Nanobody design against a fructose-family IIA protein

A histidine on a strand, with hydrophobic and charged side chains nearby, marks this site on the IIA component of a fructose-subfamily phosphotransferase system from Bacillales. None of these binders has been made or assayed, so every structure and binding effect is a prediction.

Target: MRITDLLTEDTIILDLKAQTKKEVIEELANVLEKTGKLHDRETFIEAIFAREAQSTTGIGEGIAIPHAKTKAVRTPAVVFGRSKDGIDYDALDGKQSHLFFMIAAPEGANNTHLEALSRLSTLLMDSSFRSKIENALTKQQVIQAIQEGSVKKSMKSHHGLPFEGK

Starting nanobody: QVQLQESGGGLVQAGGSLRLSCAASGTLDNVNFAGWYRQAPGKEREFVAAIIGRTTLKYADSVKGRFTISRDNAKNTVYLQMNSLKPEDTAVYYCAVLLLDRGLEQLQTYWGQGTQVTVSS

Co-folded model of the target and the binder:
Amino acid sequence: MRITDLLTEDTIILDLKAQTKKEVIEELANVLEKTGKLHDRETFIEAIFAREAQSTTGIGEGIAIPHAKTKAVRTPAVVFGRSKDGIDYDALDGKQSHLFFMIAAPEGANNTHLEALSRLSTLLMDSSFRSKIENALTKQQVIQAIQEGSVKKSMKSHHGLPFEGK
Amino acid sequence: QVQLQESGGGLVQAGGSLRLSCAASGTLDNVNFAGWYRQAPGKEREFVAAIIGRTTLKYADSVKGRFTISRDNAKNTVYLQMNSLKPEDTAVYYCAVLLLDRGLEQLQTYWGQGTQVTVSS
């Protein structure tokens, strides 16, 4: 499953209004509710906070990956949010977080959310990709950057097989 | 599940050096964060150093220029080279990594049990 099967233009916020960890979680969850991805917004937010309480998902270099698997999710989805000024997300490196990828998974999901976590984690280790996402001017540019990054990882995973197509 | 085991601590005179090792029971290929924290008696655990992503290194101000973090993915080990040690570096040092835990179906931070570093004046 591709990340772009889970993340569309209607789940992208290029300019988050949130100024706190709680506010960014709520703002991202509101996108999931508005796009019909949740059975219950409050239960989903509680699941996100329960996961964060185990250890922050602010992984450093300006990135956070809030995520939860819960019965409150109707449809698996990823929300991207960007904060120009940064938000104190209790990140592991002590710096503010600017790029947020929230991953929502239903309780009965197979390995879809694990695939999204793995692929996003790998993609976000690439500073060129992070720069493209940070500087994107349109939601379509975000989607295109993810598509381009996912294709490159797929080609490397196939033991150096030639890149097919564009 | 991943288990982490720190080693290389001990007693050293001020100005000396130690190299801490953190051996992981599984692969570190997908590690987004690997780092060192320390806790002195009666104090909160504090950040020391981290590798974030592939190449980004971070250090607490109190250790910049004296400590170097590195890792060897072939050995599933994270290192902390500590030079010019001071008595205030005395603490238990803990290794931490962020990994995908398939059993918990989430990204999870794993902690080691710690290794004691004592710097005498």

Numbering is sequential along each chain and follows no antibody scheme. Mutated residues always belong to the nanobody and their contact partners to the target, whose site includes that histidine, His67. Each design is built from and compared with the working design, the best so far.

What happens with p.Gly53Leu and p.Lys58Arg in CDR2, where Gly53 grazes Met125 and Lys58 brushes Asp93 and Lys95? The nanobody is predicted to bind more tightly, and this becomes the working design. Leu53 packs against Ile59, Leu124, Met125 and Arg130, while Arg58 forms salt bridges with Glu61 and Asp93. Filling a hydrophobic patch and pairing charges may both contribute.

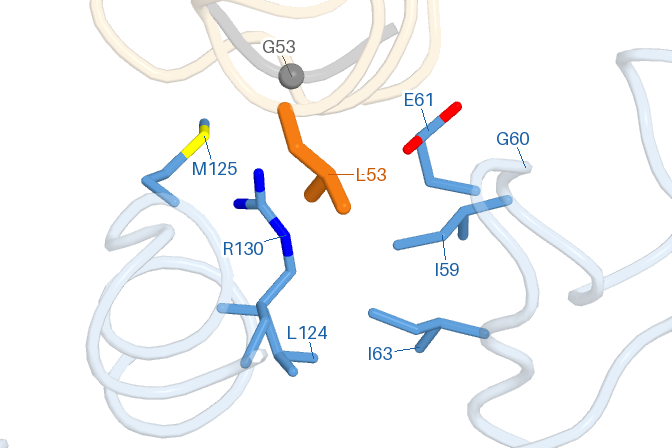
p.Gly53Leu near the target's Ile59, Leu124, Met125 and Arg130, with the old side chain gray, the new one orange and target residues blue. Only one of the repeated predictions is pictured each time, with dashes for its possible hydrogen bonds; a bond that most other predictions lack is treated as absent in the text.

How do p.Thr27Tyr, p.Ile52Leu and p.Arg102Phe fare? Thr27 in CDR1 has no stable partner, Ile52 meets Gly60, Glu61 and Asp93, and Arg102 in CDR3 rests on Leu114. Predicted binding is much weaker. The nanobody shifts, Leu52 keeps only Asp93, and Phe102 reaches Ile65, Ile103, Leu117 and Ser121, perhaps pulling CDR3 out of place.

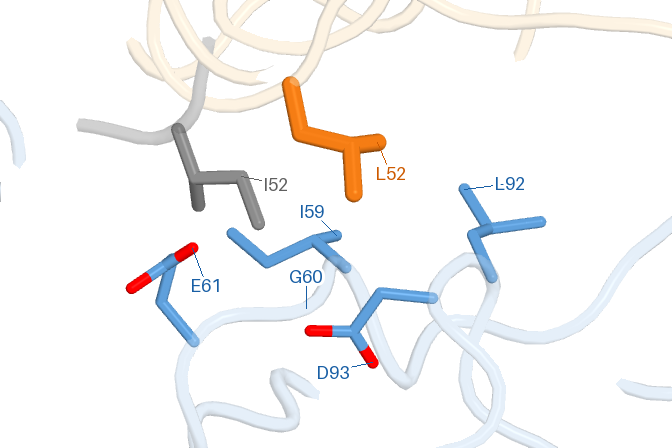
p.Ile52Leu beside the target's Gly60, Glu61 and Asp93.

What about p.Asp29Gly, p.Leu53Arg and p.Arg102Ser, given that Asp29 has no regular contact, Leu53 fills the Ile59 patch and Arg102 touches Leu114? This design is predicted to bind far more weakly. No reliable placement emerges, though a positive charge plausibly suits neither that oily patch nor the target's Arg130.

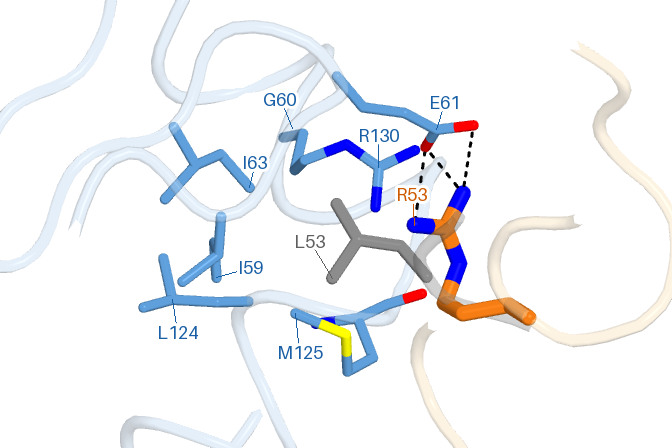
p.Leu53Arg with the target's Ile59, Leu124, Met125 and Arg130.

Asn32 hydrogen-bonds to the Ser121 backbone, Phe33 lies against Leu92 and Asp93, and Thr109 skims Ser55 and Leu92; what follows from p.Asn32Asp, p.Phe33Asn and p.Thr109Leu? Much weaker binding is predicted. Leu109 packs on Ser55 and Leu92, but Asp32 trades its bond for contact with Met125, and Asn33 leaves Leu92. Losing the aromatic ring's cover is one likely cost.

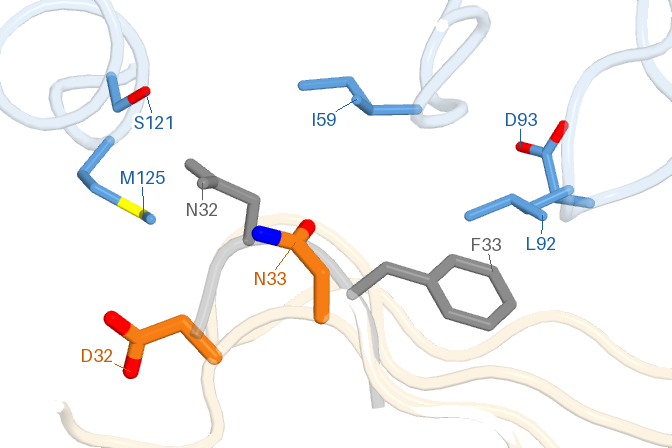
p.Phe33Asn and p.Asn32Asp near the target's Leu92, Asp93, Ser121 and Met125.

What comes of p.Arg58Glu, p.Leu100Trp and p.Glu105Gln? Arg58 pairs with Glu61 and Asp93, Leu100 packs on helical Leu114, Leu117 and Ser118, and Glu105 pairs with Lys69. The nanobody is predicted to bind far more weakly, with no dependable arrangement found. Acid facing acids, a bulky ring and a lost charge pair could each be responsible.

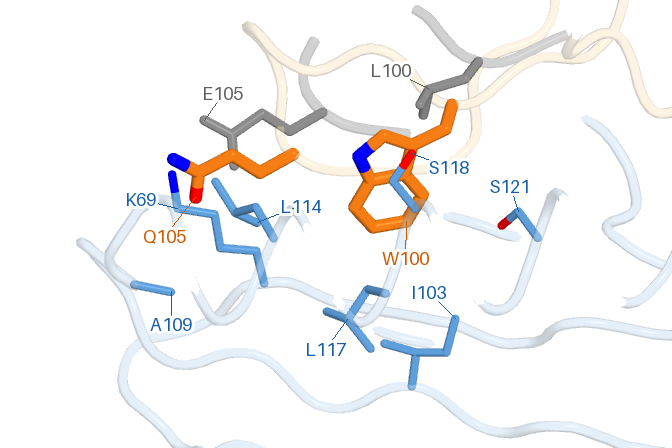
p.Glu105Gln and p.Leu100Trp near the target's Lys69, Leu114 and Leu117.

Leu98 packs on Ile59 and Leu92, Leu100 on the Leu114 helix, and Thr109 lightly on Ser55 and Leu92; how do p.Leu98Tyr, p.Leu100Phe and p.Thr109Ala compare? Binding is predicted to weaken sharply. Tyr98 swaps Ile59 for Ser55, Phe100 only grazes Leu117, and Ala109 brushes Ser55. Rigid rings may fit these surfaces less well than leucine.

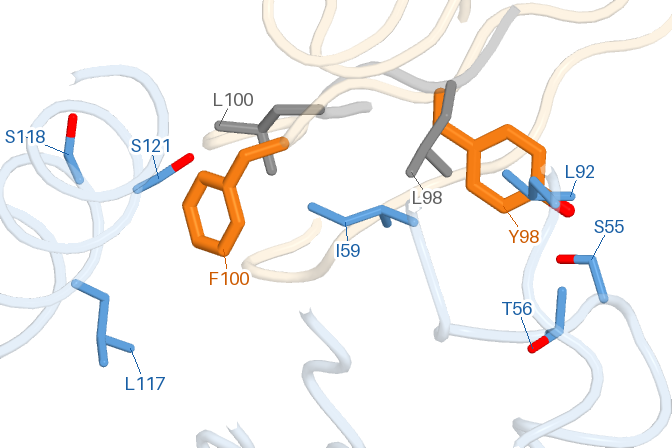
p.Leu98Tyr and p.Leu100Phe near the target's Ser55, Ile59, Leu92 and Leu117.

What do p.Thr27Ile, p.Arg58Thr and p.Gln106Asp do, when Thr27 is unengaged, Arg58 holds its salt bridges, and Gln106 packs on Arg51 and hydrogen-bonds to Gln54? The design is predicted to bind much more weakly. In a shifted complex, Thr58 merely touches Asp93, while Ile27 and Asp106 find no steady partner. The shorter side chains at 58 and 106 probably lack the reach.

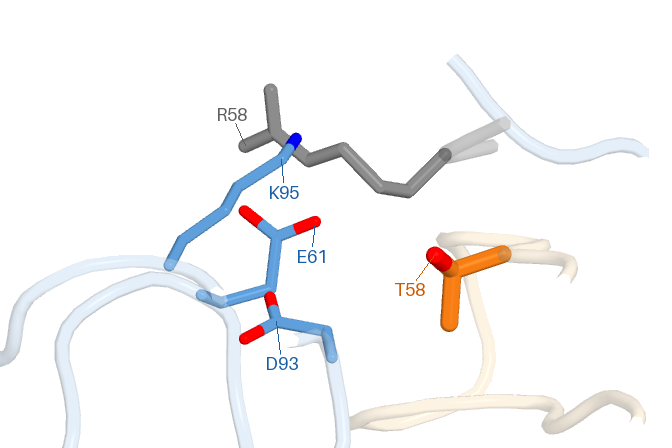
p.Arg58Thr facing the target's Glu61, Asp93 and Lys95.

And p.Leu98Met with p.Glu105Asp, where Leu98 meets Ile59 and Leu92, and Glu105 holds Lys69 and a backbone bond to His113? Predicted binding is about the same, so the working design stays. Both replacements keep those contacts, presumably because hydrophobicity and charge are conserved.

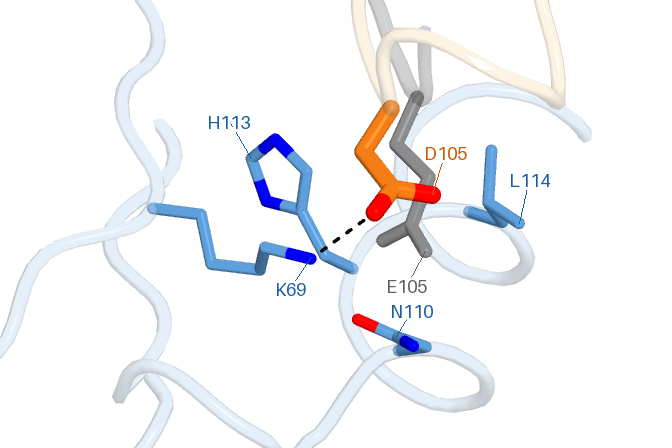
p.Glu105Asp beside the target's Lys69, His113 and Leu114.

What results from p.Asp29Leu, p.Gln106Arg and p.Leu107Pro? Asp29 is free, Gln106 engages Arg51 and Gln54, and Leu107 packs on Ile65, His67 and Leu117 while its backbone bonds to Arg51 and His67. The prediction is far weaker binding. The nanobody moves, Arg106 only brushes His67, and Pro107 loses Leu117 and the His67 bond, possibly because proline has no amide hydrogen to donate.

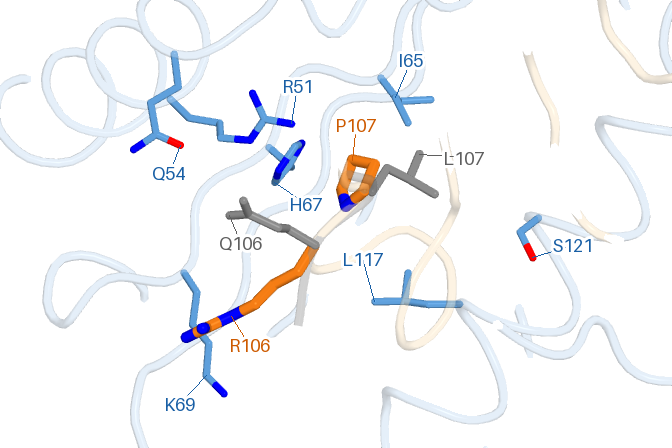
p.Leu107Pro and p.Gln106Arg near the target's Arg51, Gln54, His67 and Leu117.

How does p.Thr27Tyr fare with p.Gln106Tyr, replacing an unengaged threonine and the glutamine that meets Arg51 and Gln54? This design is predicted to bind more weakly. Tyr27 stays unengaged, and Tyr106 packs on Arg51 and His67 without bonding to Gln54, suggesting that extra packing cannot replace that polar link.

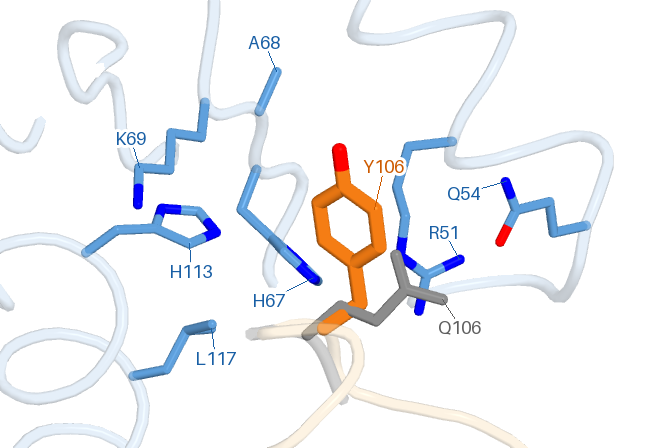
p.Gln106Tyr among the target's Arg51, Gln54 and His67.

What if p.Leu53Pro, p.Arg58Ile and p.Leu100Tyr alter the contacts with the Ile59 patch, the Glu61–Asp93 pair and the Leu114 helix, respectively? Predicted binding falls steeply. The nanobody repositions, with Pro53 detached, Ile58 hardly reaching Glu61 and Tyr100 keeping only Leu114. Three anchors seem to loosen together.

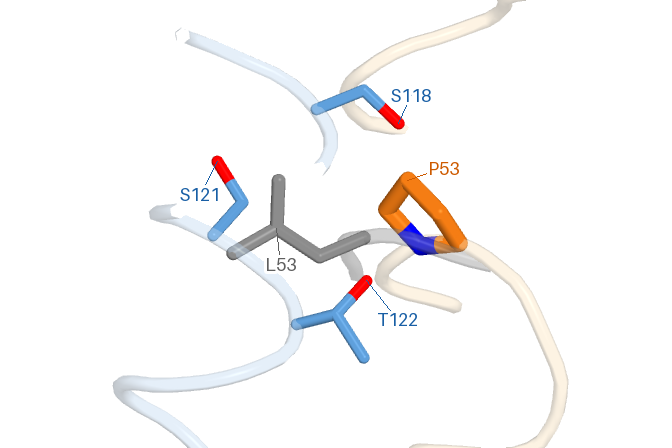
p.Leu53Pro with the target's Ser118, Ser121 and Thr122, the old binder overlaid on the new pose.

Val31 grazes Met125, and Thr109 grazes Ser55 and Leu92; what do p.Val31Gly and p.Thr109Gln bring? The nanobody is predicted to bind more weakly. Both new residues keep those faint contacts, which leaves the result largely unexplained, although the binder's Leu107 slips off Leu117.

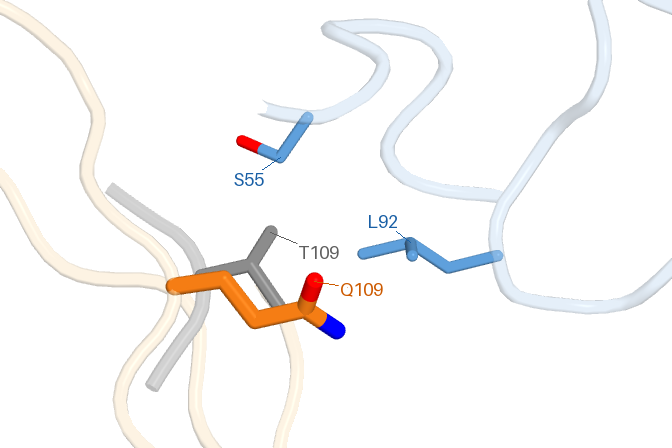
p.Thr109Gln beside the target's Ser55 and Leu92.

What is the effect of p.Leu53Trp and p.Gln106Asn, with Leu53 in the Ile59 patch and Gln106 against Arg51 and Gln54? Binding is predicted to be much weaker. Trp53 adds Ile63, Glu61 and a bond to the Gly60 backbone, but the complex shifts and Asn106 disengages. The ring may be too large, the amide too short, or both.

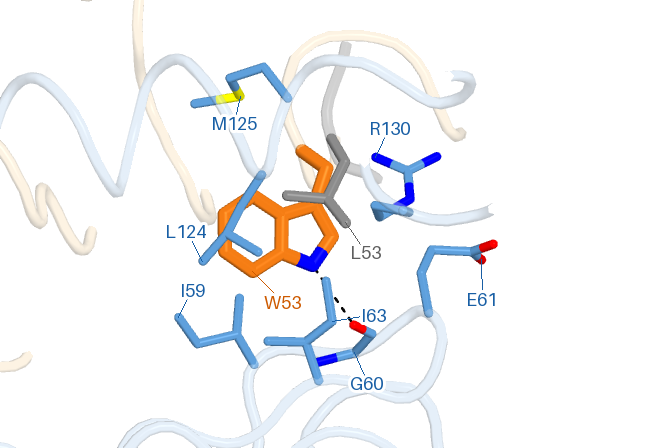
p.Leu53Trp near the target's Ile59, Gly60, Ile63, Leu124 and Met125.

Where do p.Val31Ile, p.Leu98Tyr and p.Leu107Tyr lead? Val31 skims Met125, Leu98 meets Ile59 and Leu92, and Leu107 sits against Ile65, His67 and Leu117. The design is predicted to bind far more weakly. All those contacts persist, and Tyr107 adds hydrogen bonds to Ser121 and the Leu117 backbone, while the binder's Glu105 loses His113. The contacts alone do not explain so large a drop; crowding is possible.

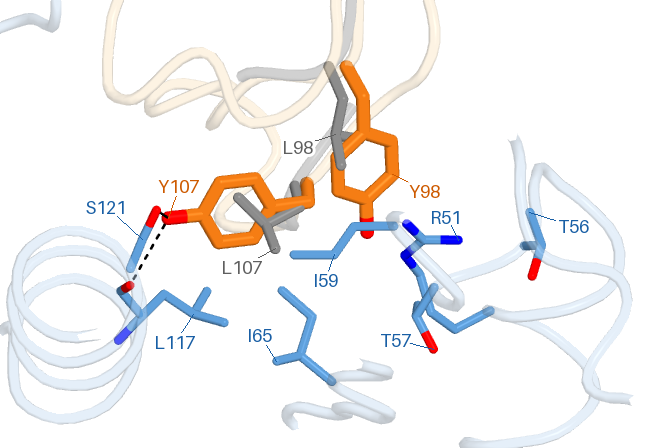
p.Leu107Tyr and p.Leu98Tyr near the target's Ile59, Ile65, Leu117 and Ser121.

What about p.Asp29Asn, p.Leu53Gly and p.Leu100Lys, replacing a free aspartate and the leucines on the Ile59 patch and Leu114 helix? Much weaker binding is the prediction. The nanobody shifts, Asn29 and Gly53 have no steady contact, and Lys100 retains only Leu114. Lost hydrophobic packing is the likely cause.

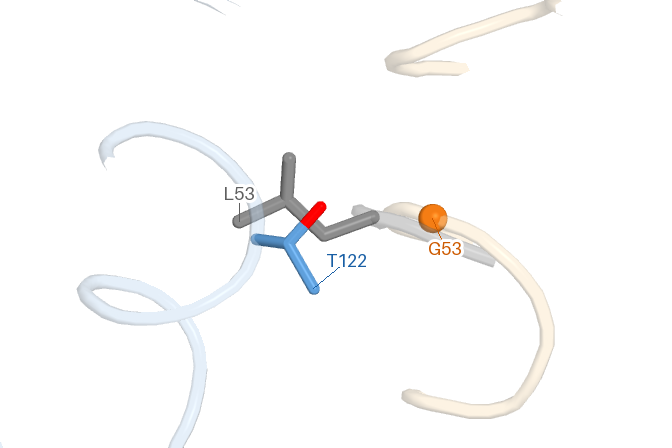
p.Leu53Gly with the target's Thr122, the old binder overlaid on the new pose.

How do p.Asn32Leu, p.Thr56Ile and p.Gln108Ser fare, when Asn32 bonds to the Ser121 backbone, Thr56 rests on Glu61, and Gln108 brushes Arg51 and Gln54? The nanobody is predicted to bind more tightly, and all three enter the working design. Leu32 packs on Ser121 and Met125, Ile56 stays on Glu61, Ser108 grazes Arg51, and the binder's Thr109 bonds to Ser55. Extra hydrophobic cover may help, but no mutation is isolated.

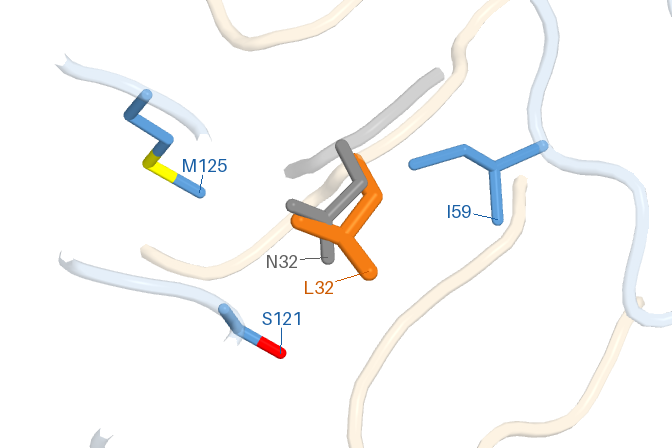
p.Asn32Leu near the target's Ile59, Ser121 and Met125.

Val31 skims Met125 and Leu100 lies on Leu114, Leu117 and Ser118; what do p.Val31Ala and p.Leu100Ile do? Predicted binding is essentially unchanged, and neither is kept. Ala31 still grazes Met125, and Ile100 holds Leu117 and Ser118, apparently enough for a similar aliphatic side chain.

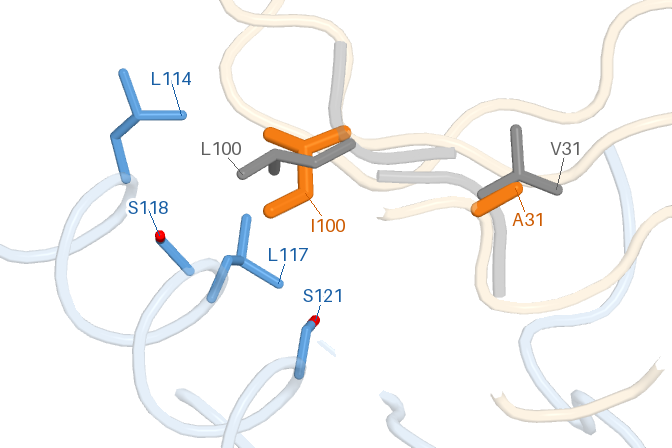
p.Leu100Ile and p.Val31Ala, shown with the target's Leu114, Leu117 and Ser118.

What follows from p.Arg54Lys and p.Arg102Glu, whose arginines rest on Met125 and Leu114, respectively? The design is predicted to bind about as tightly as before and is not adopted. Both contacts survive, suggesting that charge matters little at 102.

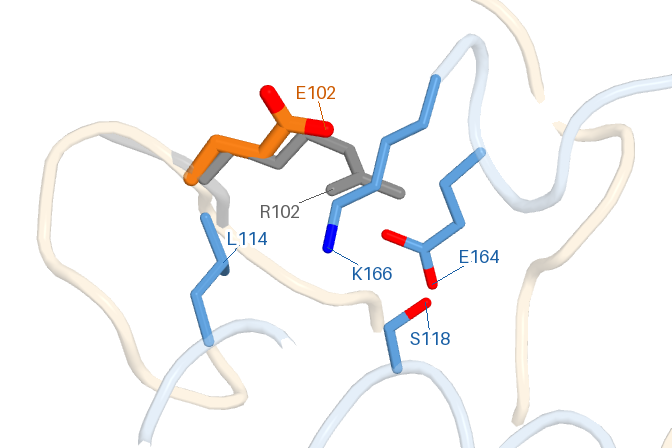
p.Arg102Glu with the target's Leu114, Ser118, Glu164 and Lys166.

The best design carries p.Asn32Leu, p.Gly53Leu, p.Thr56Ile, p.Lys58Arg and p.Gln108Ser. It has a confidently modelled interface and is predicted to bind much more tightly than the starting nanobody.

Final nanobody: QVQLQESGGGLVQAGGSLRLSCAASGTLDNVLFAGWYRQAPGKEREFVAAIILRTILRYADSVKGRFTISRDNAKNTVYLQMNSLKPEDTAVYYCAVLLLDRGLEQLSTYWGQGTQVTVSS

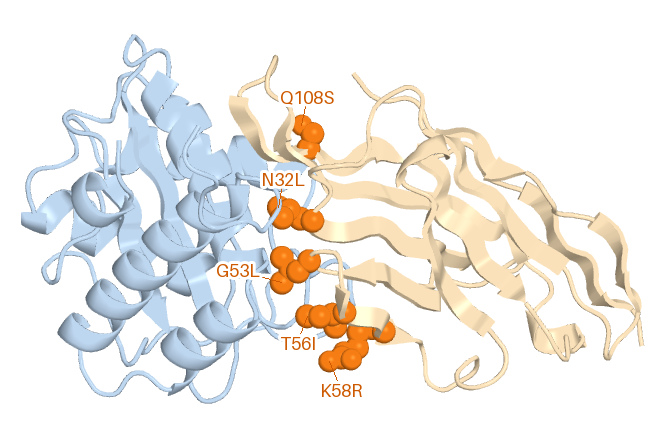
The whole final complex, with the target pale blue, the binder pale orange and side chains that differ from the start as orange spheres.

The predictions favor medium-sized aliphatic side chains on this target's hydrophobic surfaces: binder Leu53 by Ile59 and Leu124, Leu32 by Met125, leucine or methionine at 98 by Ile59 and Leu92, leucine or isoleucine at 100 by Leu117, and Leu107 by Ile65 and His67. They also favor keeping the binder's Phe33 on Leu92 and Ile52 by Gly60. Polar partners should be matched, with binder Arg58 for Glu61, an acid at 105 for Lys69, and Gln106 for Gln54. Because mutations came in groups, individual preferences remain inferences, but the predictions argue against aromatic rings at 53, 98, 100 and 107, proline or positive charge in place of those leucines, and shorter side chains at 58 and 106, even when new contacts appear elsewhere.